The starting design is a 66-residue minibinder that lays a strand, a helix and its tail against a largely hydrophobic patch of its target, a bacterial DAPG hydrolase PhiG domain-containing protein.

Target sequence: MAPSGDVARQRPAQTAGMHNTLPPTHARPGPVPGSATGAHGAPAPLPIPWQPKPLSSARSGLRVLPDGRLHCWIEHATVRGVTPEMLCWWFQHLEGEITHHGVRTQRYRVWHPLDHVQVHYHARCRDGSIGPGAVLHLTEMLGADPASTVDVRSRIVRLDAGGFGHRPRVHGLPLAAMDYTFEAVPGGTRYVNSLTVGLPSAWARPLNALIRRFVFNRARGEAWLRHNVEEVGQFEHFLPQLYADEAGR

Starting binder: DDDDVSMSVYFDDDDDLIVTFTVNGKTLTLKFKDINDPDDVDKVFHVIRLIFRYMGDYVFDDFFDD

Computed backbone of the complex, before any changes:
Amino acid sequence: MAPSGDVARQRPAQTAGMHNTLPPTHARPGPVPGSATGAHGAPAPLPIPWQPKPLSSARSGLRVLPDGRLHCWIEHATVRGVTPEMLCWWFQHLEGEITHHGVRTQRYRVWHPLDHVQVHYHARCRDGSIGPGAVLHLTEMLGADPASTVDVRSRIVRLDAGGFGHRPRVHGLPLAAMDYTFEAVPGGTRYVNSLTVGLPSAWARPLNALIRRFVFNRARGEAWLRHNVEEVGQFEHFLPQLYADEAGR
Amino acid sequence: DDDDVSMSVYFDDDDDLIVTFTVNGKTLTLKFKDINDPDDVDKVFHVIRLIFRYMGDYVFDDFFDD
């Protein structure tokens, strides 16, 4: 069987959902911020007070679409104290550092202290901006598992205060779509996002079944849901101050 | 158009993966041996890449920007 074609096999050490190569349960054993163990080959985690939100803090689900694609969706708990403008700004400024709790580090790692490894803008728009047409290059490990490494380039197709959309290439193939909406609500932002894996055509239904079996199965979808709930919950702790310090400069 | 494209995917009696495309009435069948190894996802990506190669510009516009 050739099942290890999950998204993580694109480059060394794959990211895993919670299914094919990982237990189907909570993929993160819950290292407390400040643990001495650095799961990504990075230095030990920073002494950042961090208590990731559990998946149960959000409404979420996995569904198989009529064309056979796996669709993973999340409506997060309100991201308190964070505005849609801050979120748009964040996705335009993923590179660089932050001082967080007295420690200077990559801002991408503060967003998910265990799973995130690096990010850079591989390509910018013709005018130098970050928006539709720009390309992200990112590396992360779902559940802090080196076998679950995601290393992808992803073209941005939408980025404004109302949302963000990008299209990761998996082993160079256009097999995924990620979409986000941001809506101002009392006390913060309603943040909704999704991942859809497979080919968006009815004729591709048999191939999408193969992808669900061997490349991106239900357990990987569940790990993706947990990763996203954890990172979105982190915004409350760092983004308002970072935005106040840097936006407008 | 999408009405002129079909695909079937199944495992035969030897557990080989059979992929059949029909495009504009012409049919191509591919056979992939030993695809069920859980540690060898590269074979699945090989199948997907061959699909992109043979289908080319016929129907893949819907994989790109709307």

The structures and binding effects described here are computed, so they are plausible estimates rather than measurements.

On the binder's first strand, Val5, Met7, Val9 and Phe11 follow a helical stretch of the target from Trp203 to Phe214. The binder's helix touches that stretch too, while its Phe45, Ile48, Arg49 and Phe52 meet a target loop around His171 to Leu175. In the tail, Asp62 and Phe63 reach target Ser201 and Pro200. Every substitution is in the binder, and residues numbered above 66 always belong to the target. Each mutant is made from the best design so far, the parent, and compared with it.

Making Val5 to Ala and Phe11 to Leu yields a looser predicted binder. Both lie on the first strand. Ala5 still rests on target Trp203, but where Phe11 lies against Arg213 and Phe214, Leu11 only grazes Arg213. The lost aromatic surface is a plausible cost, although the substitutions are not tested separately. The parent stays.

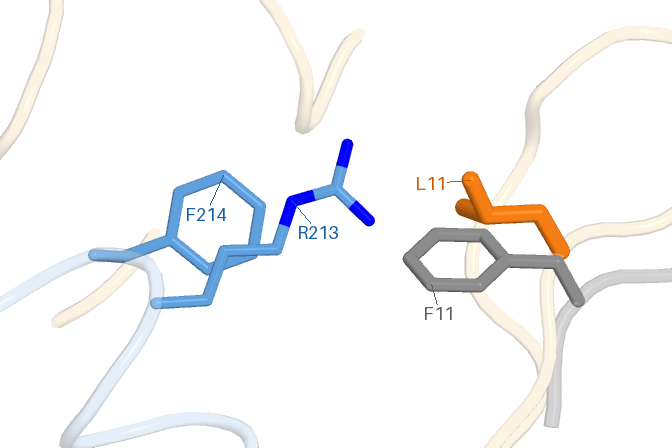
Phe11 to Leu beside target Arg213 and Phe214, with the old side chain gray, the new one orange and target residues blue. Only one of the repeated predictions is pictured each time, with dashes for its possible hydrogen bonds; some don't hold up in repeat predictions, and the text doesn't count them.

For the mutant carrying Ile35 to Leu, Asp40 to Ile and Met55 to Ile, modelled association is on par with the parent. Loop residues Leu35 and Ile40 settle onto target Phe214, and Ile55 keeps the helix's contact with Trp203. However, the binder shifts, trading contacts around Trp203 and parting Phe11 from Phe214 and Ile51 from Leu207. Gains and losses seem to cancel, and nothing is carried forward.

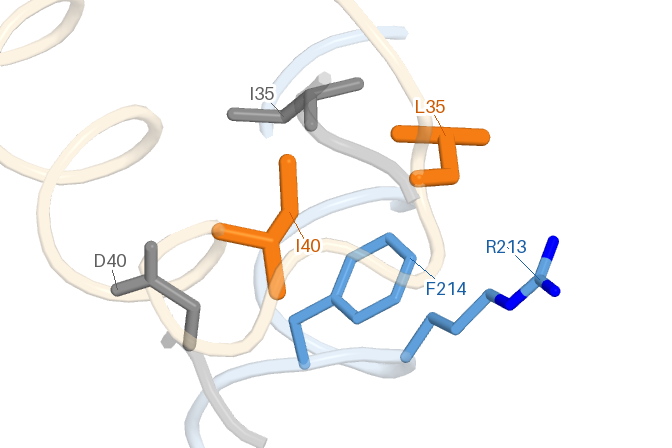
Ile35 to Leu and Asp40 to Ile near target Arg213 and Phe214, with the old binder laid onto the new pose.

With Asp37 to Gly, Asp62 to Lys and Asp65 to Lys, the predicted hold on the target is far looser. Of these loop residues, only Asp62 has a steady contact in the parent, a hydrogen bond to target Ser201. The mutant cannot be placed reliably and is dropped. Reversing two tail charges may be unfavorable near the target's arginines.

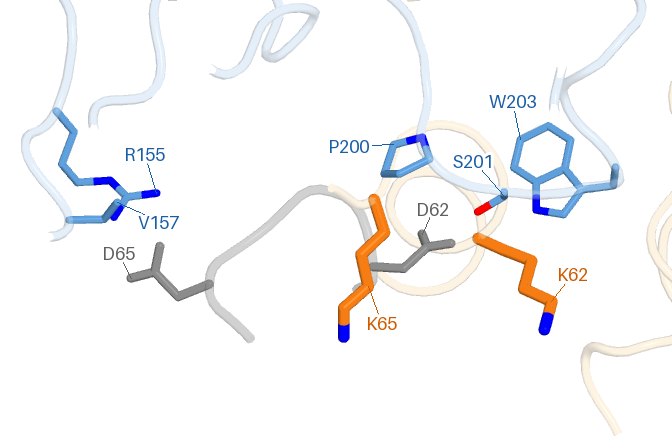
Asp62 to Lys and Asp65 to Lys, laid onto the parent's pose, with target Arg155, Pro200 and Ser201.

Asn36 to Arg, Asp40 to Gln and Ile51 to Leu bring a large loss of predicted affinity. In the parent, loop residue Asn36 hydrogen-bonds to target Arg213, and helix residue Ile51 touches Leu207. Setting one arginine against another could be repulsive, but no dependable pose emerges to show which substitution matters. The parent remains.

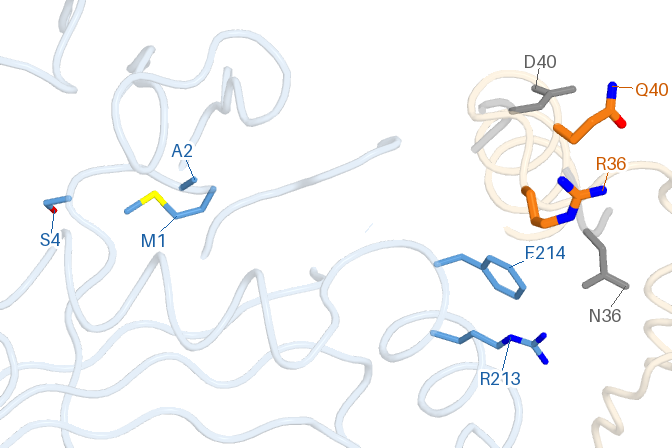
Asn36 to Arg and Asp40 to Gln, with target Arg213 and Phe214.

Asp40 to Ser with Arg49 to Val greatly weakens computed binding. Asp40 has no lasting contact, whereas Arg49 reaches from the helix to hydrogen-bond with the backbone of target His171 and lean on Leu173. Valine's side chain cannot donate that bond and suits helices less well, which may explain the loss. The mutant's position is uncertain, and it is set aside.

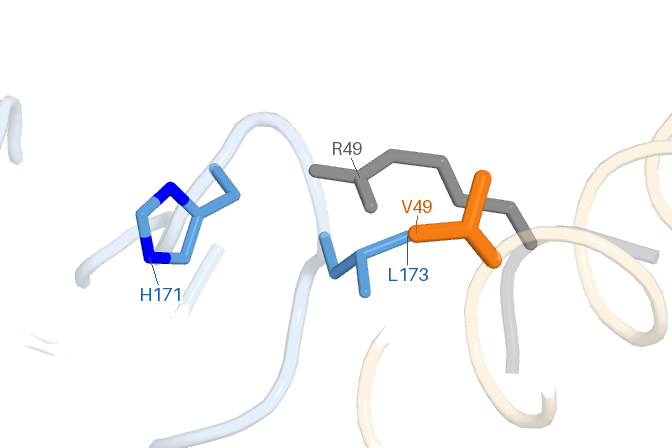
Arg49 to Val beside target His171 and Leu173.

Carrying Pro38 to Ile and Ile48 to Trp, the binder is expected to bind much more weakly than the parent. Ile48 fits against target Leu173 and Leu175, where a bulky indole may not find room. Pro38 makes no steady contact but could stiffen its loop. Without a convincing pose, both explanations are tentative, and neither substitution is kept.

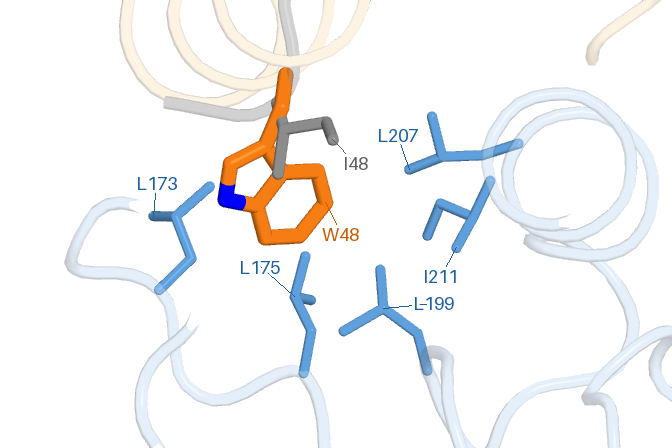
Ile48 to Trp among target Leu173, Leu175, Leu199, Leu207 and Ile211.

Asp37 to Gly with Val41 to Ala yields a binder predicted to be equivalent to the parent, which stays. Both new residues merely brush target Phe214, much as Val41 brushes target Gln14, and a shift brings binder Val9 onto Leu210. Since Gly37 is tolerated here, the lysines look the likelier cause of the earlier loss involving it.

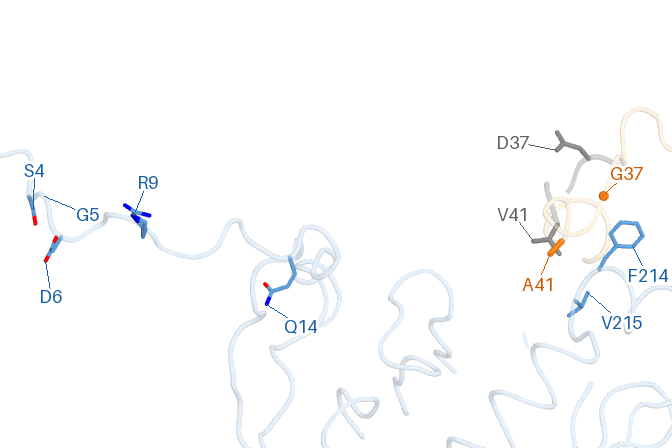
Val41 to Ala and Asp37 to Gly, with target Gln14, Phe214 and Val215.

For the mutant with Val9 to Ile, Phe45 to Trp and Phe64 to Asn, modelled association is favored over the parent. Ile9 keeps target Pro206 and extends to Leu207. Trp45 retains Val170, His171 and Val215 and adds Leu173 and Leu175, which binder Ile48 gives up. Asn64 loses only a glancing contact with Arg169. Broader hydrophobic coverage probably helps, and all three substitutions enter the new parent.

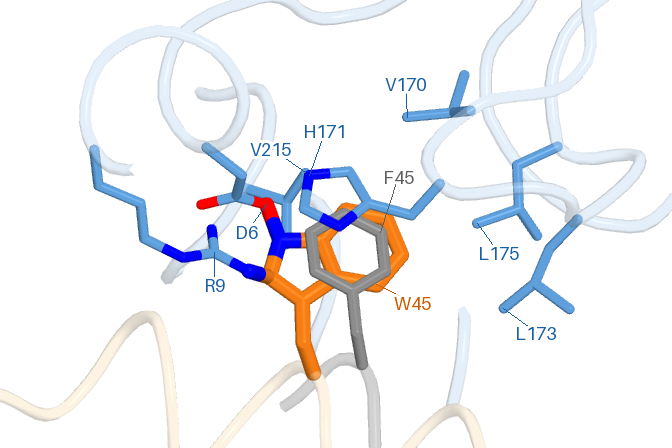
Phe45 to Trp with target Val170, His171, Leu173, Leu175 and Val215.

Judged against this parent, a mutant with Val41 to Glu and Val44 to Trp has a firmer predicted hold. Helix position 41, previously without a steady partner, forms a salt bridge with target Arg220. One turn along, Trp44 covers Leu210 as well as the Phe214 that valine reaches. Either the charge pair or the larger nonpolar surface could be responsible, and both substitutions are kept.

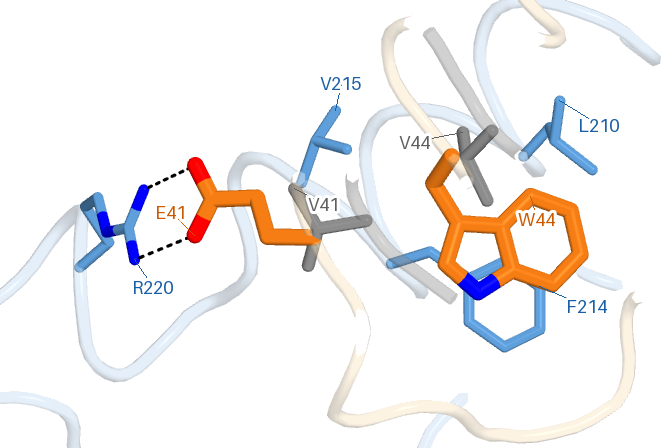
Val44 to Trp and Val41 to Glu near target Leu210, Phe214 and Arg220, with the old binder laid onto the new pose.

Asp2 to Glu, Trp45 to Leu and Phe60 to Gly give a gain in predicted affinity. The local contacts do not explain it: Leu45 touches only target His171, giving up tryptophan's wider packing and hydrogen bond, Gly60 loses Leu199, and position 2 remains unengaged. The benefit may come from the binder resettling, which brings Ile48 onto Leu210 and Phe52 onto Ile211. This mutant becomes the parent.

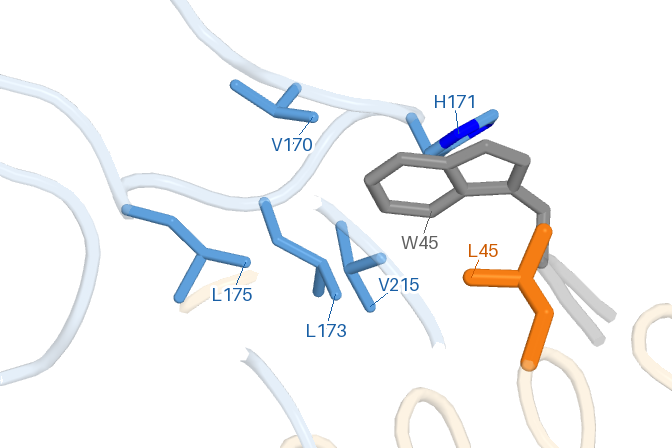
Trp45 to Leu with target Val170, His171, Leu173, Leu175 and Val215.

In the tail, Asp61 to Leu with Asn64 to Phe strengthens computed binding. Position 61 has no steady contact either way, but the restored Phe64 lies on target Gly172 and Leu173, whereas asparagine only skims Arg169. Binder Asp66 also gains salt bridges with Arg155 and Arg169, and Ile48 reaches Phe214. The tail appears better anchored, and both substitutions carry forward.

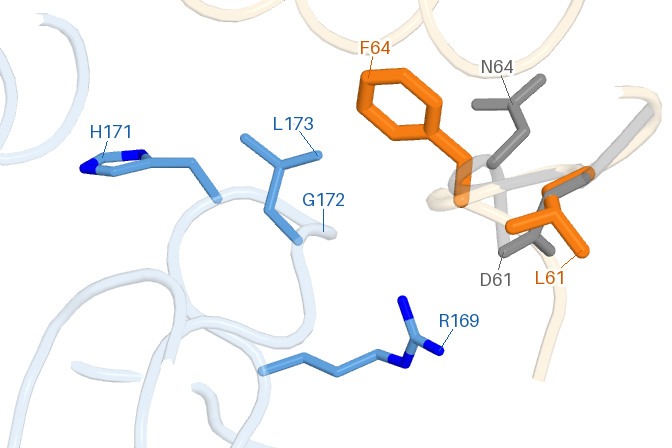
Asn64 to Phe and Asp61 to Leu near target Arg169, Gly172 and Leu173, with the old binder laid onto the new pose.

Carrying Met7 to Leu and Ile51 to Phe, the binder is predicted to be far weaker than the parent. Both positions keep their partners, including the target Leu207 they share. Elsewhere, Ile48 loses Phe214, Phe52 loses Ile211 and Asp66 loses Arg155. The altered side-chain shapes may lever the binder out of its fit, and the mutant is discarded.

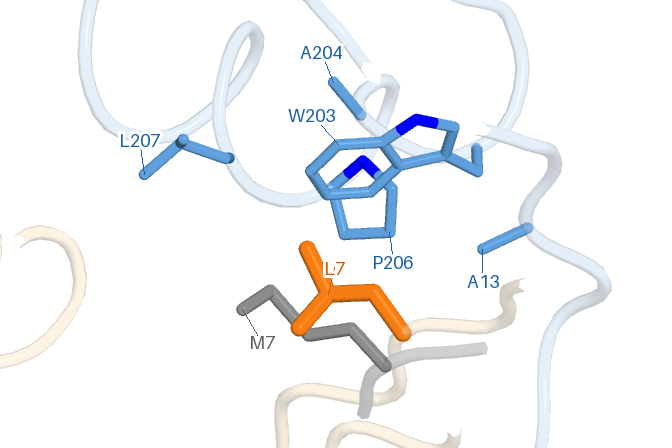
Met7 to Leu beside target Trp203, Pro206 and Leu207.

Applying Phe52 to Trp and Asp66 to Tyr yields a far looser binder in the prediction. Trp52 stays on the target's loop leucines but no longer reaches Leu207 or Ile211. Tyr66 finds new packing and hydrogen bonds to the target backbone, yet forfeits the salt bridges to Arg155 and Arg169. The added contacts apparently cannot replace those lost, and the parent stands.

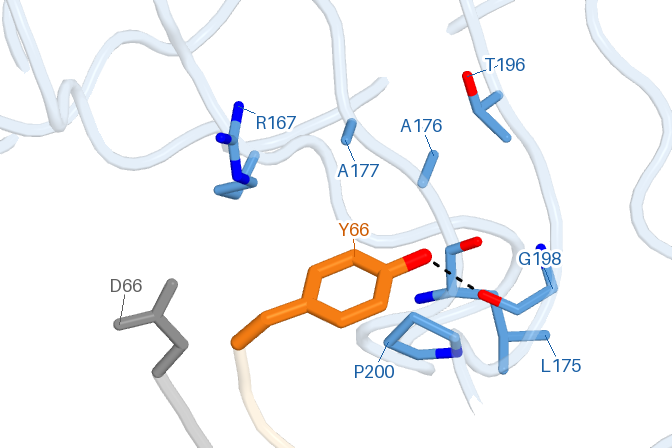
Asp66 to Tyr near target Leu175, Ala176, Ala177, Gly198 and Pro200, with the old binder laid onto the new pose.

With Val5 to Ala, Trp44 to Ile and Phe52 to Leu, modelled association is strongly disfavored relative to the parent. Ala5 still meets target Trp203, and Ile44 exchanges Leu210 for Val215. Of the hydrophobic cluster around Phe52, Leu52 retains only Leu199. The smaller side chains probably underfill the interface, and none is adopted.

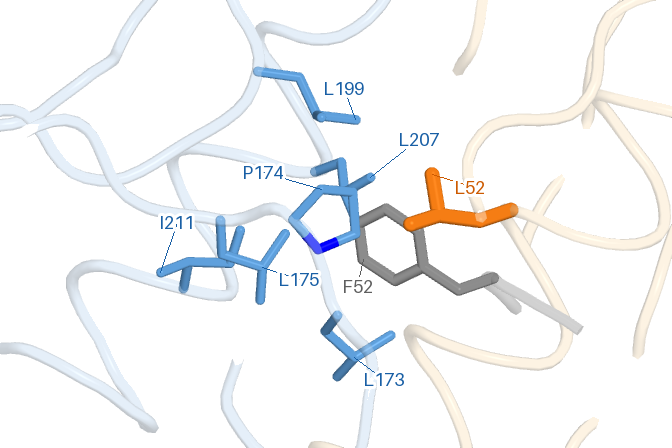
Phe52 to Leu among target Leu173, Leu175, Leu199, Leu207 and Ile211.

Compared with the parent, the Leu45 to Ala and Phe63 to Glu mutant has a much looser predicted hold. Ala45 falls short of target His171. Glu63 loses the packing on Pro174 and the backbone hydrogen bond to Arg169, and neighboring Phe64 leaves Gly172 and Leu173. Helix and tail both seem to lose purchase on the same target loop, and the parent is retained.

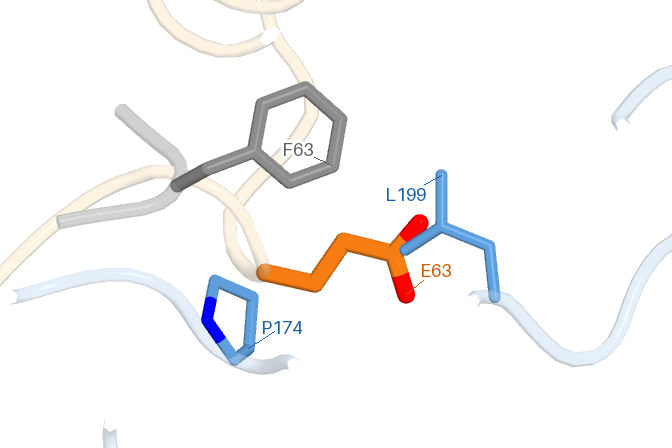
Phe63 to Glu near target Pro174 and Leu199, with the old binder laid onto the new pose.

The best design is therefore the parent formed by Asp61 to Leu and Asn64 to Phe. It differs from the start by Glu2, Ile9, Glu41, Trp44, Leu45, Gly60 and Leu61, and is predicted to bind far better, with a confidently modelled interface.

Final binder: DEDDVSMSIYFDDDDDLIVTFTVNGKTLTLKFKDINDPDDEDKWLHVIRLIFRYMGDYVGLDFFDD

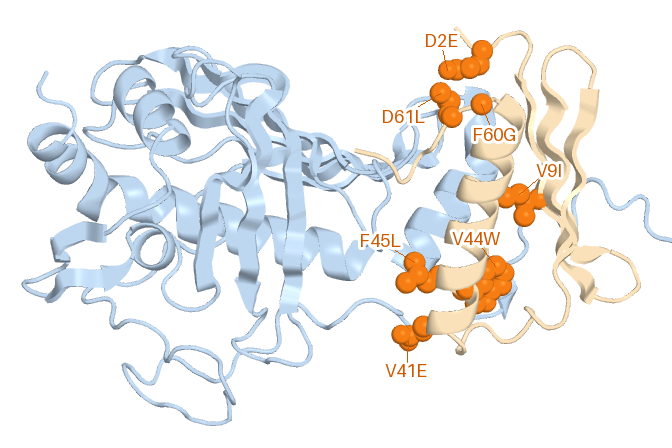
The final complex, with the target pale blue, the binder pale orange and side chains that differ from the start as orange spheres.

For this target, the predictions favor a fitted hydrophobic face with an acidic tail. Binder Val5, Met7, Ile9, Phe21, Ile51 and Met55 cover the region of target Trp203 to Leu207, while a large aromatic at 44 and a medium aliphatic at 48 cover Leu210 and Phe214. Phenylalanine at 52 bridges the target's loop leucines and its helix. The target loop from Arg169 to Pro174 is held by a hydrophobic residue at 45, where leucine suffices, a hydrogen-bonding arginine at 49, and phenylalanines at 63 and 64. Asp65 adds a backbone hydrogen bond to Arg169, and Asp66 pairs with Arg155 and Arg169.

Because the substitutions come in groups, the warnings for individual positions are inferences. The predictions argue against extra bulk at 48 or 51, a larger or smaller residue at 52, and shrinking 44 or cutting 45 to alanine. They also disfavor losing Arg49, placing a charge at 63, and replacing the acids at 62, 65 or 66.